# Mutating a two-helix minibinder against a bacteriohemerythrin

The surface this binder covers on bacteriohemerythrin from Desulfocapsaceae is mostly helical. It combines a hydrophobic patch, bordered by acidic and polar side chains, with a leucine- and aromatic-rich stretch near the C-terminus. The 63-residue binder lays both of its helices against it.

Target sequence: MTELIWKQSYNTGIHEIDIQHRQLLDYVNQLDTARKLNSRTKVKNVIEGMADYTLSHFAFEEALMEQANYPFTGPHRHIHKTLIARVVTFSERFKAGEDIADEFHALLRRWLINHIQRDDAAYVKPVRAHLRAIEQEKASSMEKKDPSSWLSRVAKKFFGG

Starting binder: MSREWLRKEARRILRMAAIIYRQYRREENGDGSPNPRRSSSVLIILYIVFALARKLLEELRRQ

Modelled complex:
């Protein structure tokens, strides 16, 4: 199996999403490497990291879609839930001792690119339009403030003790 | 949705926002000033994500 290579056609044009999609592609390639080395420890570590990152990525996408009032947020969330359920099942089979790395890699390789180019591409225009509208509305206020200070205060409020 | 799931969802969103913020910091101009095109977009995205996470945590508190 050849390594997945990032293509410009995969870019949504939302920089933060494109970074996250490239990280997911990297996880798929890490799984490919780990399965070829026949190392259960490496496979375990990749599955755990990939599952955690995937959940965070889906939550981030769903937050953007919700804030933009994207009309197909519900169907898109269902697509995410369906993959999460499959990932959970693969993780459970792996913990039970099954050799699932080849099957899981094949699923993720096929699923990721299709999802980016079909499902995620659909939300790009409305999400970008929403971001531009917010930027126009809030530009003078946010432009004058130090964003690192503001973000530190917000993060401390949510996660500070 | 369970309380545990809601709490985990909010933490996942905020963890991703922190990752994006760290990337934003690395992409700042050499003098430490924000890149105007990049910093405006990132800040607005993070604002939306933090606002949603606050809503999820508030819902968790009510349950």
């Amino acid at each position: 199996m050849t390594e997945l290579i990032w293509k410009q056609s995969y870019n949504t044009g939302i920089h933060e999403i494109d970074i996250q999609h490239r990280q997911l592609l990297d996880y798929v390639n890490q799984l490919d490497t780990a399965r070829k080395l026949n190392s259960r420890t490496k496979v375990k570590n990749v599955i755990e990291g990939m599952a955690d990152y995937t959940l965070s990525h889906f939550a981030f996408e769903e937050a953007l879609m919700e804030q933009a009032n994207y009309p197909f947020t519900g169907p898109h969330r269902h697509i995410h839930k369906t993959l999460i359920a499959r990932v959970v099942t693969f993780s459970e089979r792996f913990k039970a001792g099954e050799d699932i790395a080849d099957e899981f890699h094949a699923l993720l390789r096929r699923w990721l690119i299709n999802h980016i180019q079909r499902d995620d591409a659909a939300y790009v225009k409305p999400v970008r339009a929403h971001l531009r509208a917010i930027e126009q509305e809030k530009a003078s206020s946010m432009e004058k403030k130090d964003p690192s200070s503001w973000l530190s205060r917000v993060a401390k409020k949510f996660f500070g003790g | 949705m369970s309380r545990e799931w809601l709490r985990k969802e909010a933490r996942r969103i905020l963890r991703m926002a922190a990752i994006i913020y760290r990337q934003y910091r690395r992409e700042e101009n050499g003098d430490g000033s924000p890149n105007p095109r990049r910093s405006s977009s990132v800040l607005i995205i993070l604002y939306i994500v933090f606002a949603l996470a606050r809503k999820l945590l508030e819902e968790l508190r009510r349950q």

All structures and changes in binding here are computed predictions, and none has been checked by experiment. Every mutation is in the binder, and each variant is built on and compared with the incumbent, the best design so far.

## 1. Q23L+V42I

This pair is predicted to bind more weakly than the starting design. In the incumbent, Q23 on helix 1 rests against target I19, and V42 on helix 2 meets target E16. Both replacements add hydrophobic character, which may be a poor match so near a carboxylate. The variant has no reliable pose, however, and neither mutation can be blamed individually.

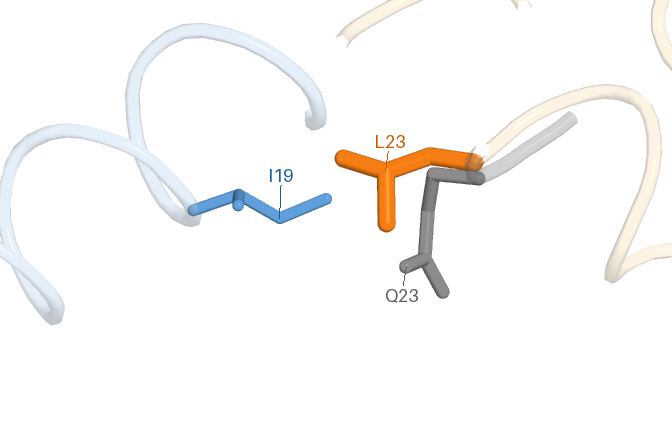
Q23L overlaid on the earlier pose beside target I19, with the old side chain gray, the new one orange and target residues blue. The close-ups each come from a single predicted structure, whose polar contacts are dashed; some don't hold up in repeat predictions, and the text doesn't count them.

## 2. R12L+V49Y

Predicted affinity is lower with R12L+V49Y. R12 on helix 1 lies along target L55 and S56, while V49 on helix 2 touches target F60. Leucine gives up arginine's reach and charge, and tyrosine may crowd a spot that valine fits. The model cannot place this variant with certainty, so both explanations are tentative.

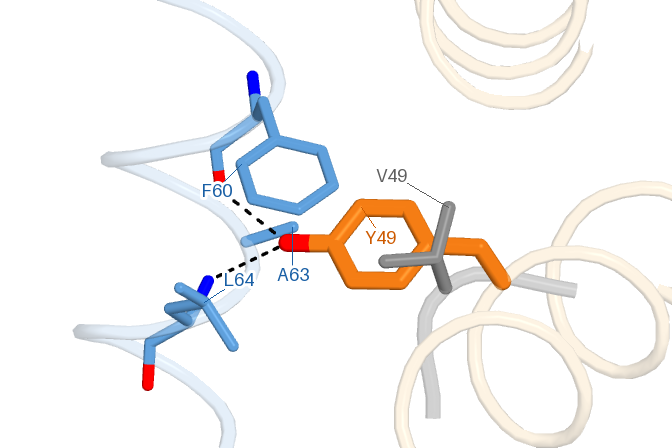
V49Y with target F60, A63 and L64.

## 3. I13Y

I13Y is predicted to be damaging. I13 on helix 1 sits against target A59, whose small side chain lets the helices approach closely. An aromatic ring may not fit there, though no dependable pose is available to show a clash.

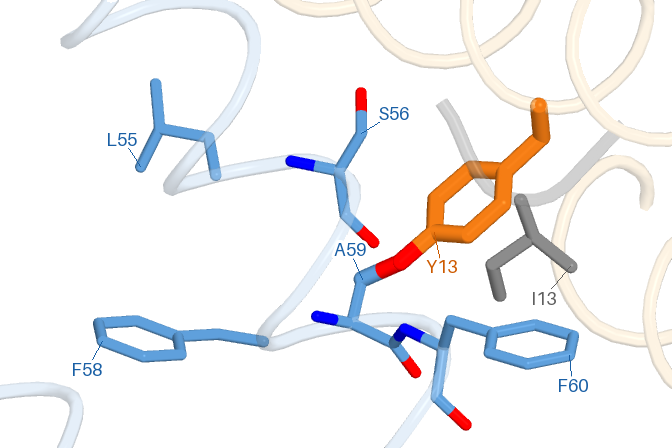
I13Y among target L55, S56, F58, A59 and F60.

## 4. I13E

Glutamate at this position is inferior by the score. It replaces the nonpolar partner of target A59 with a charge that alanine cannot satisfy, and the binder's placement becomes uncertain. Together with I13Y, this suggests a preference for a compact aliphatic side chain.

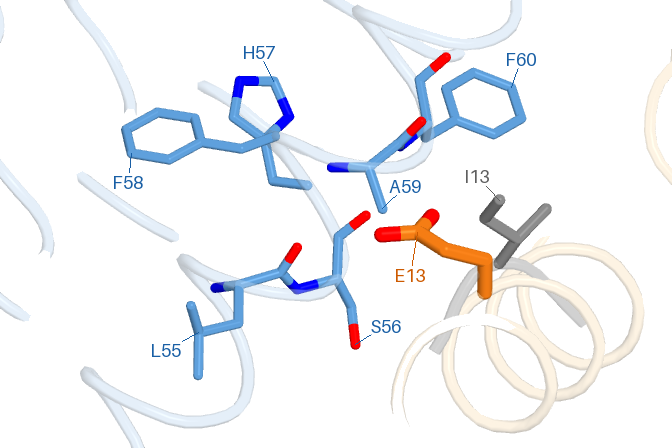
I13E superimposed on the earlier pose, near target S56, A59 and F60.

## 5. I48Y

The I48Y variant is predicted to bind more weakly. I48 on helix 2 lies between target Q67 and I134, bridging separate helices. A long, rigid ring plausibly fits that gap less well, but the variant's own contacts are unresolved.

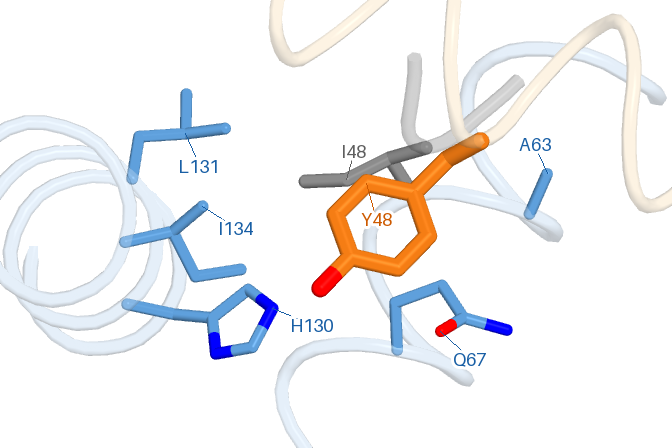
I48Y with target A63, Q67, H130, L131 and I134.

## 6. E27H

With E27H, predicted affinity drops. E27, late in helix 1, hydrogen-bonds to target H15. Histidine lacks the negative charge and may not reproduce that bond's geometry, an inference with no trustworthy pose to test it.

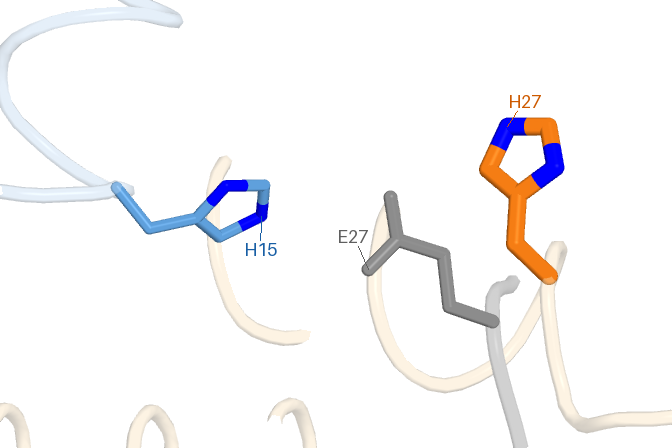
E27H next to target H15.

## 7. R12K+V49L

This combination is predicted to be damaging. Lysine keeps the charge beside target L55 and S56 but loses the flat guanidinium group, while leucine adds a carbon against target F60. No convincing complex emerges despite such conservative changes, and either could be responsible.

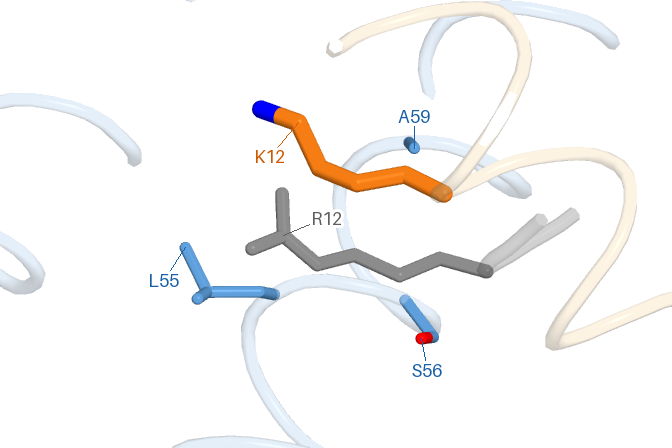
R12K beside target L55, S56 and A59.

## 8. R12Y

On its own, R12Y is inferior by the score, and its binding mode is unclear. With leucine and lysine also appearing in lower-ranked variants, arginine's length and polar tip may be what suits target L55 and S56. Only this variant isolates the position, though.

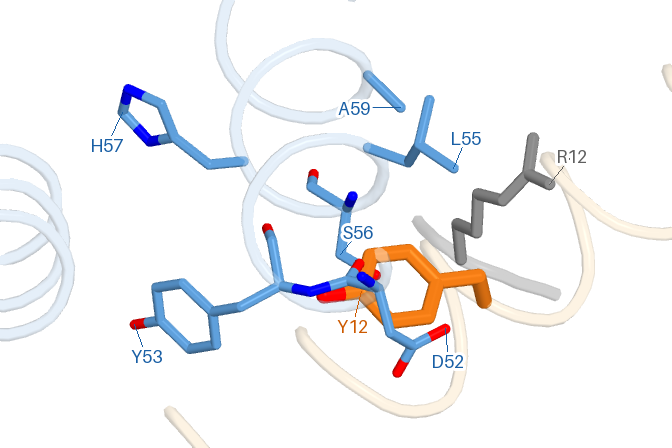
R12Y placed on the earlier pose, near target D52, L55, S56 and A59.

## 9. R38Y

R38Y is predicted to weaken binding. R38, early in helix 2, has no persistent target contact in the incumbent, and the variant yields no reliable pose. The contacts therefore do not explain this result.

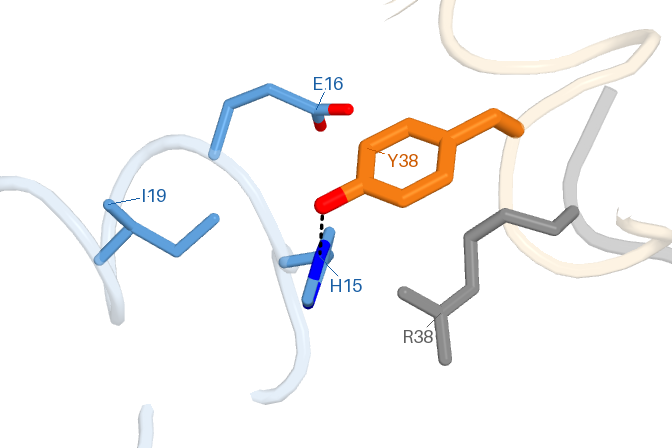
R38Y with target H15, E16 and I19.

## 10. E27I

Predicted affinity is lower for E27I. Isoleucine cannot make the side-chain hydrogen bond to target H15, and the model settles on no clear arrangement. Both substitutions at this position are consistent with the carboxylate being useful in the starting design.

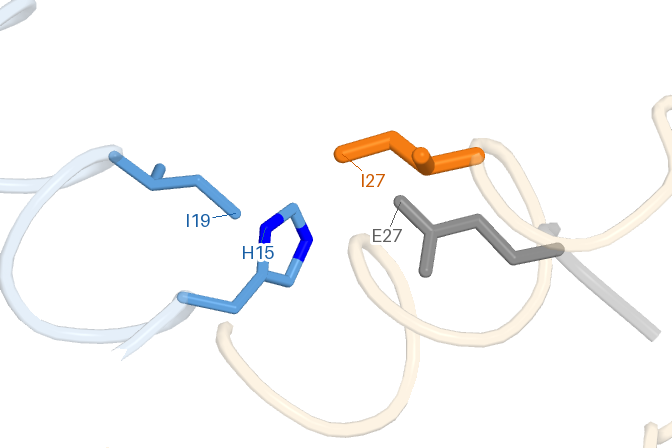
E27I mapped onto the earlier pose, with target H15 and I19.

## 11. Y21F+L57Y

These mutations together are predicted to be damaging. Y21 on helix 1 contacts target S148 and L151, and L57 on helix 2 contacts target F158, all in the C-terminal stretch. One change removes a hydroxyl and the other adds a bulky ring. Without a credible pose or single mutants, their effects cannot be separated.

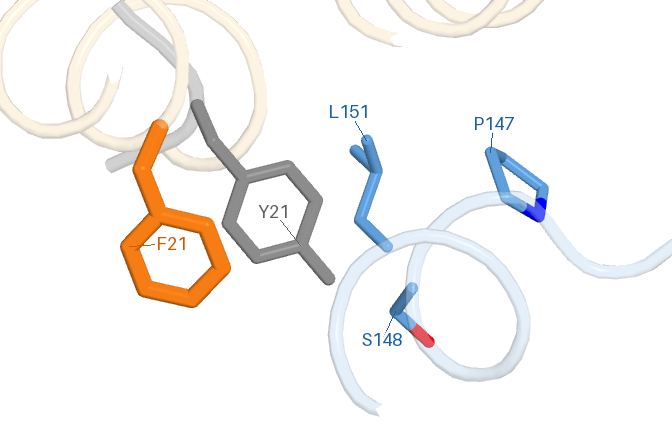
Y21F overlaid on the earlier pose, beside target P147, S148 and L151.

## 12. Q23R

Q23R is predicted to bind more tightly and becomes the incumbent. Arginine keeps glutamine's contact with target I19 and adds a salt bridge to target E16. Its aliphatic stem and charged tip appear to suit both neighbors, whereas the leucine in variant 1 could serve only the nonpolar one.

Elsewhere, binder A18 and F50 gain contact with target F159, and binder Y21 with target A155, so the salt bridge may be only part of the benefit.

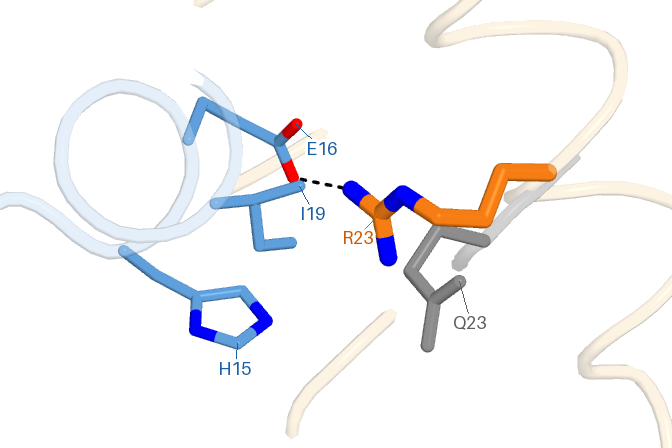
Q23R with target H15, E16 and I19.

## 13. V49R

V49R is predicted to bind far more weakly, and Q23R remains the incumbent. A long, charged side chain replaces the valine against target F60, and no well-defined complex results. Burying that charge is probably costly. Tyrosine and leucine, though tested alongside other mutations, also fit the idea that space here is limited.

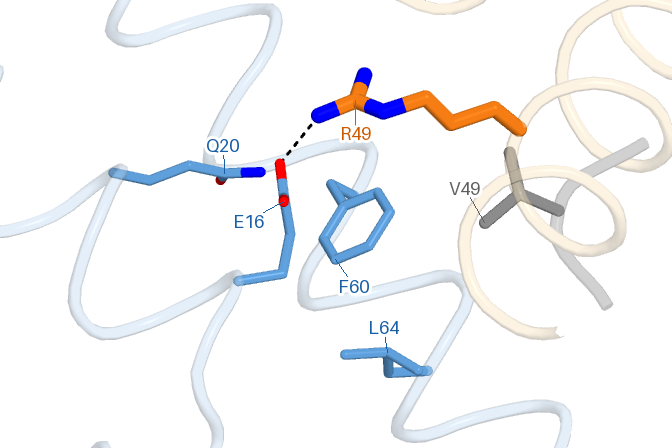
V49R among target E16, Q20, F60 and L64.

## 14. I44T

Threonine at position 44 is predicted to be advantageous and is carried forward with Q23R. I44 on helix 2 touches target I134, E135 and K138. Threonine loses K138 but keeps the other contacts and adds a hydrogen bond to E135. This partly polar site seems to favor a side chain offering both a methyl group and a hydroxyl.

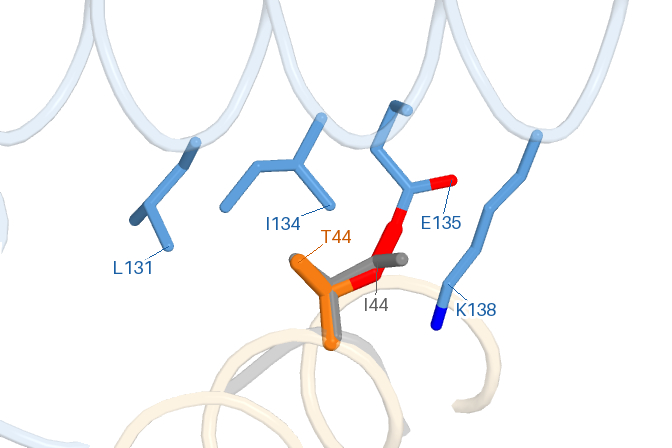
I44T with target L131, I134, E135 and K138.

## 15. R54L

R54L is inferior by the score and is dropped. R54 on helix 2 has no stable target contact in the incumbent, whereas leucine reaches target F158. Meanwhile, binder F50 loses that same F158, binder Y21 loses target F159, and binder I19 loses target Y53. The new hydrophobic contact may come at the expense of better packing elsewhere.

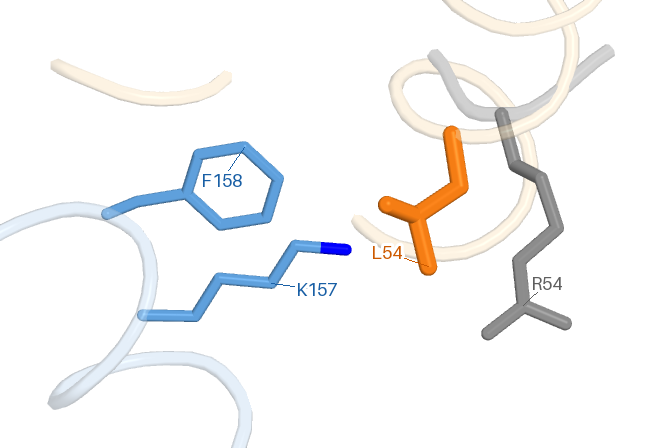
R54L near target K157 and F158.

## 16. I45A

Predicted affinity falls with I45A, so the incumbent stands. I45 on helix 2 spans target E16, F60 and L131, but alanine no longer reaches L131. Binder I48 trades target Q67 for L64, and binder R15 gains packing against target D52. These adjustments apparently do not make up for the lost hydrophobic volume.

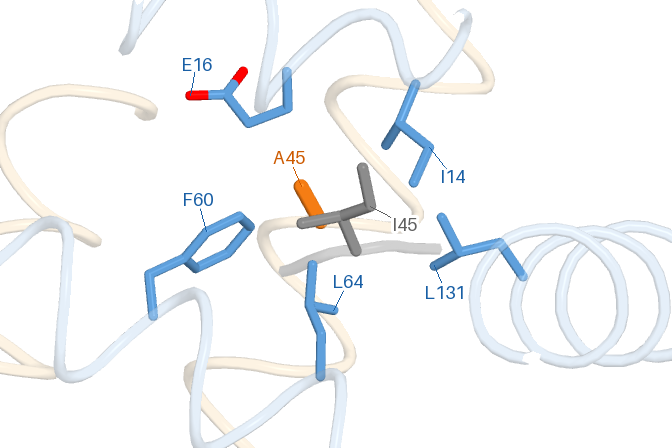
I45A with target I14, E16, F60, L64 and L131.

## 17. A51K+L52E

This pair is predicted to bind far more tightly and becomes the incumbent. On helix 2, A51 has no lasting target contact, and lysine only grazes target Q67. L52 touches target A63 and Q67. Glutamate keeps both contacts, hydrogen-bonds to Q67 and also meets target E66, despite their shared negative charge.

Elsewhere, binder W5 gains target R77, binder E9 gains target A59, and binder I45 gains target L64. A polar edge may help the whole binder seat better, but neither mutation is tested alone, so the credit belongs to the pair.

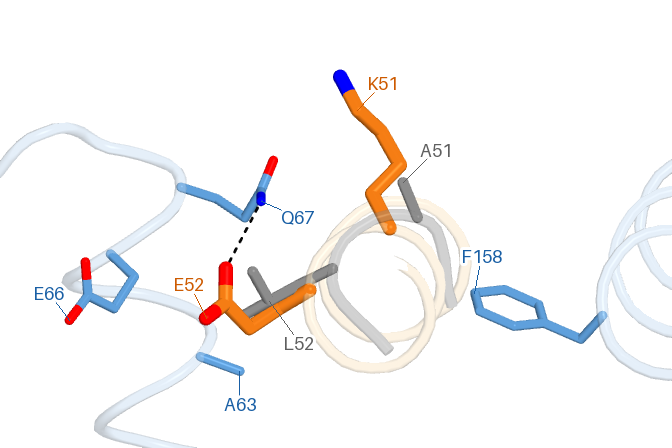
A51K+L52E with target A63, E66, Q67 and F158.

## What this target wants from a binder

The best design overall is Q23R+I44T+A51K+L52E. Its interface is modelled with confidence, and it is predicted to bind far more tightly than the start.

Final binder: MSREWLRKEARRILRMAAIIYRRYRREENGDGSPNPRRSSSVLTILYIVFKEARKLLEELRRQ

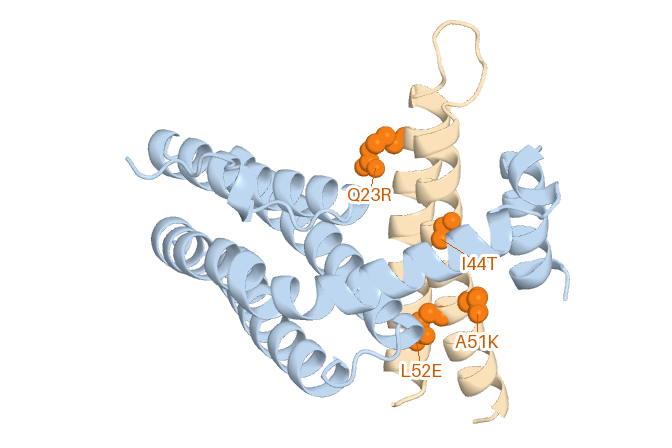
The whole final complex, with the target pale blue, the binder pale orange and side chains that differ from the start as orange spheres.

The predictions favor a closely fitted hydrophobic center. Binder M16, I20, I45 and V49 gather around target F60, with I13 against target A59 and I48 against target L131 and I134. Binder Y21, L43, L46, Y47 and F50 cover the C-terminal stretch. Several of these positions are never mutated, so their importance rests on modelled contacts alone.

At the rim, the predictions favor polar groups with a partner in reach: arginine at 23 for target E16, threonine at 44 beside target E135, and the K51/E52 pair near target Q67. They also favor keeping binder R12, which hydrogen-bonds to the backbone of target S56 in the final model. Binder R15, although untested, retains its salt bridge with target D52. Binder E27 and R38 look worth keeping too, though in the final model it is R38 that bonds to target H15.

The predictions argue against tyrosine at binder positions 13 and 48, glutamate at 13, alanine at 45, leucine at 54 and, most strongly, arginine at 49. They favor keeping the center aliphatic and about its present size while matching the target's polar groups around it.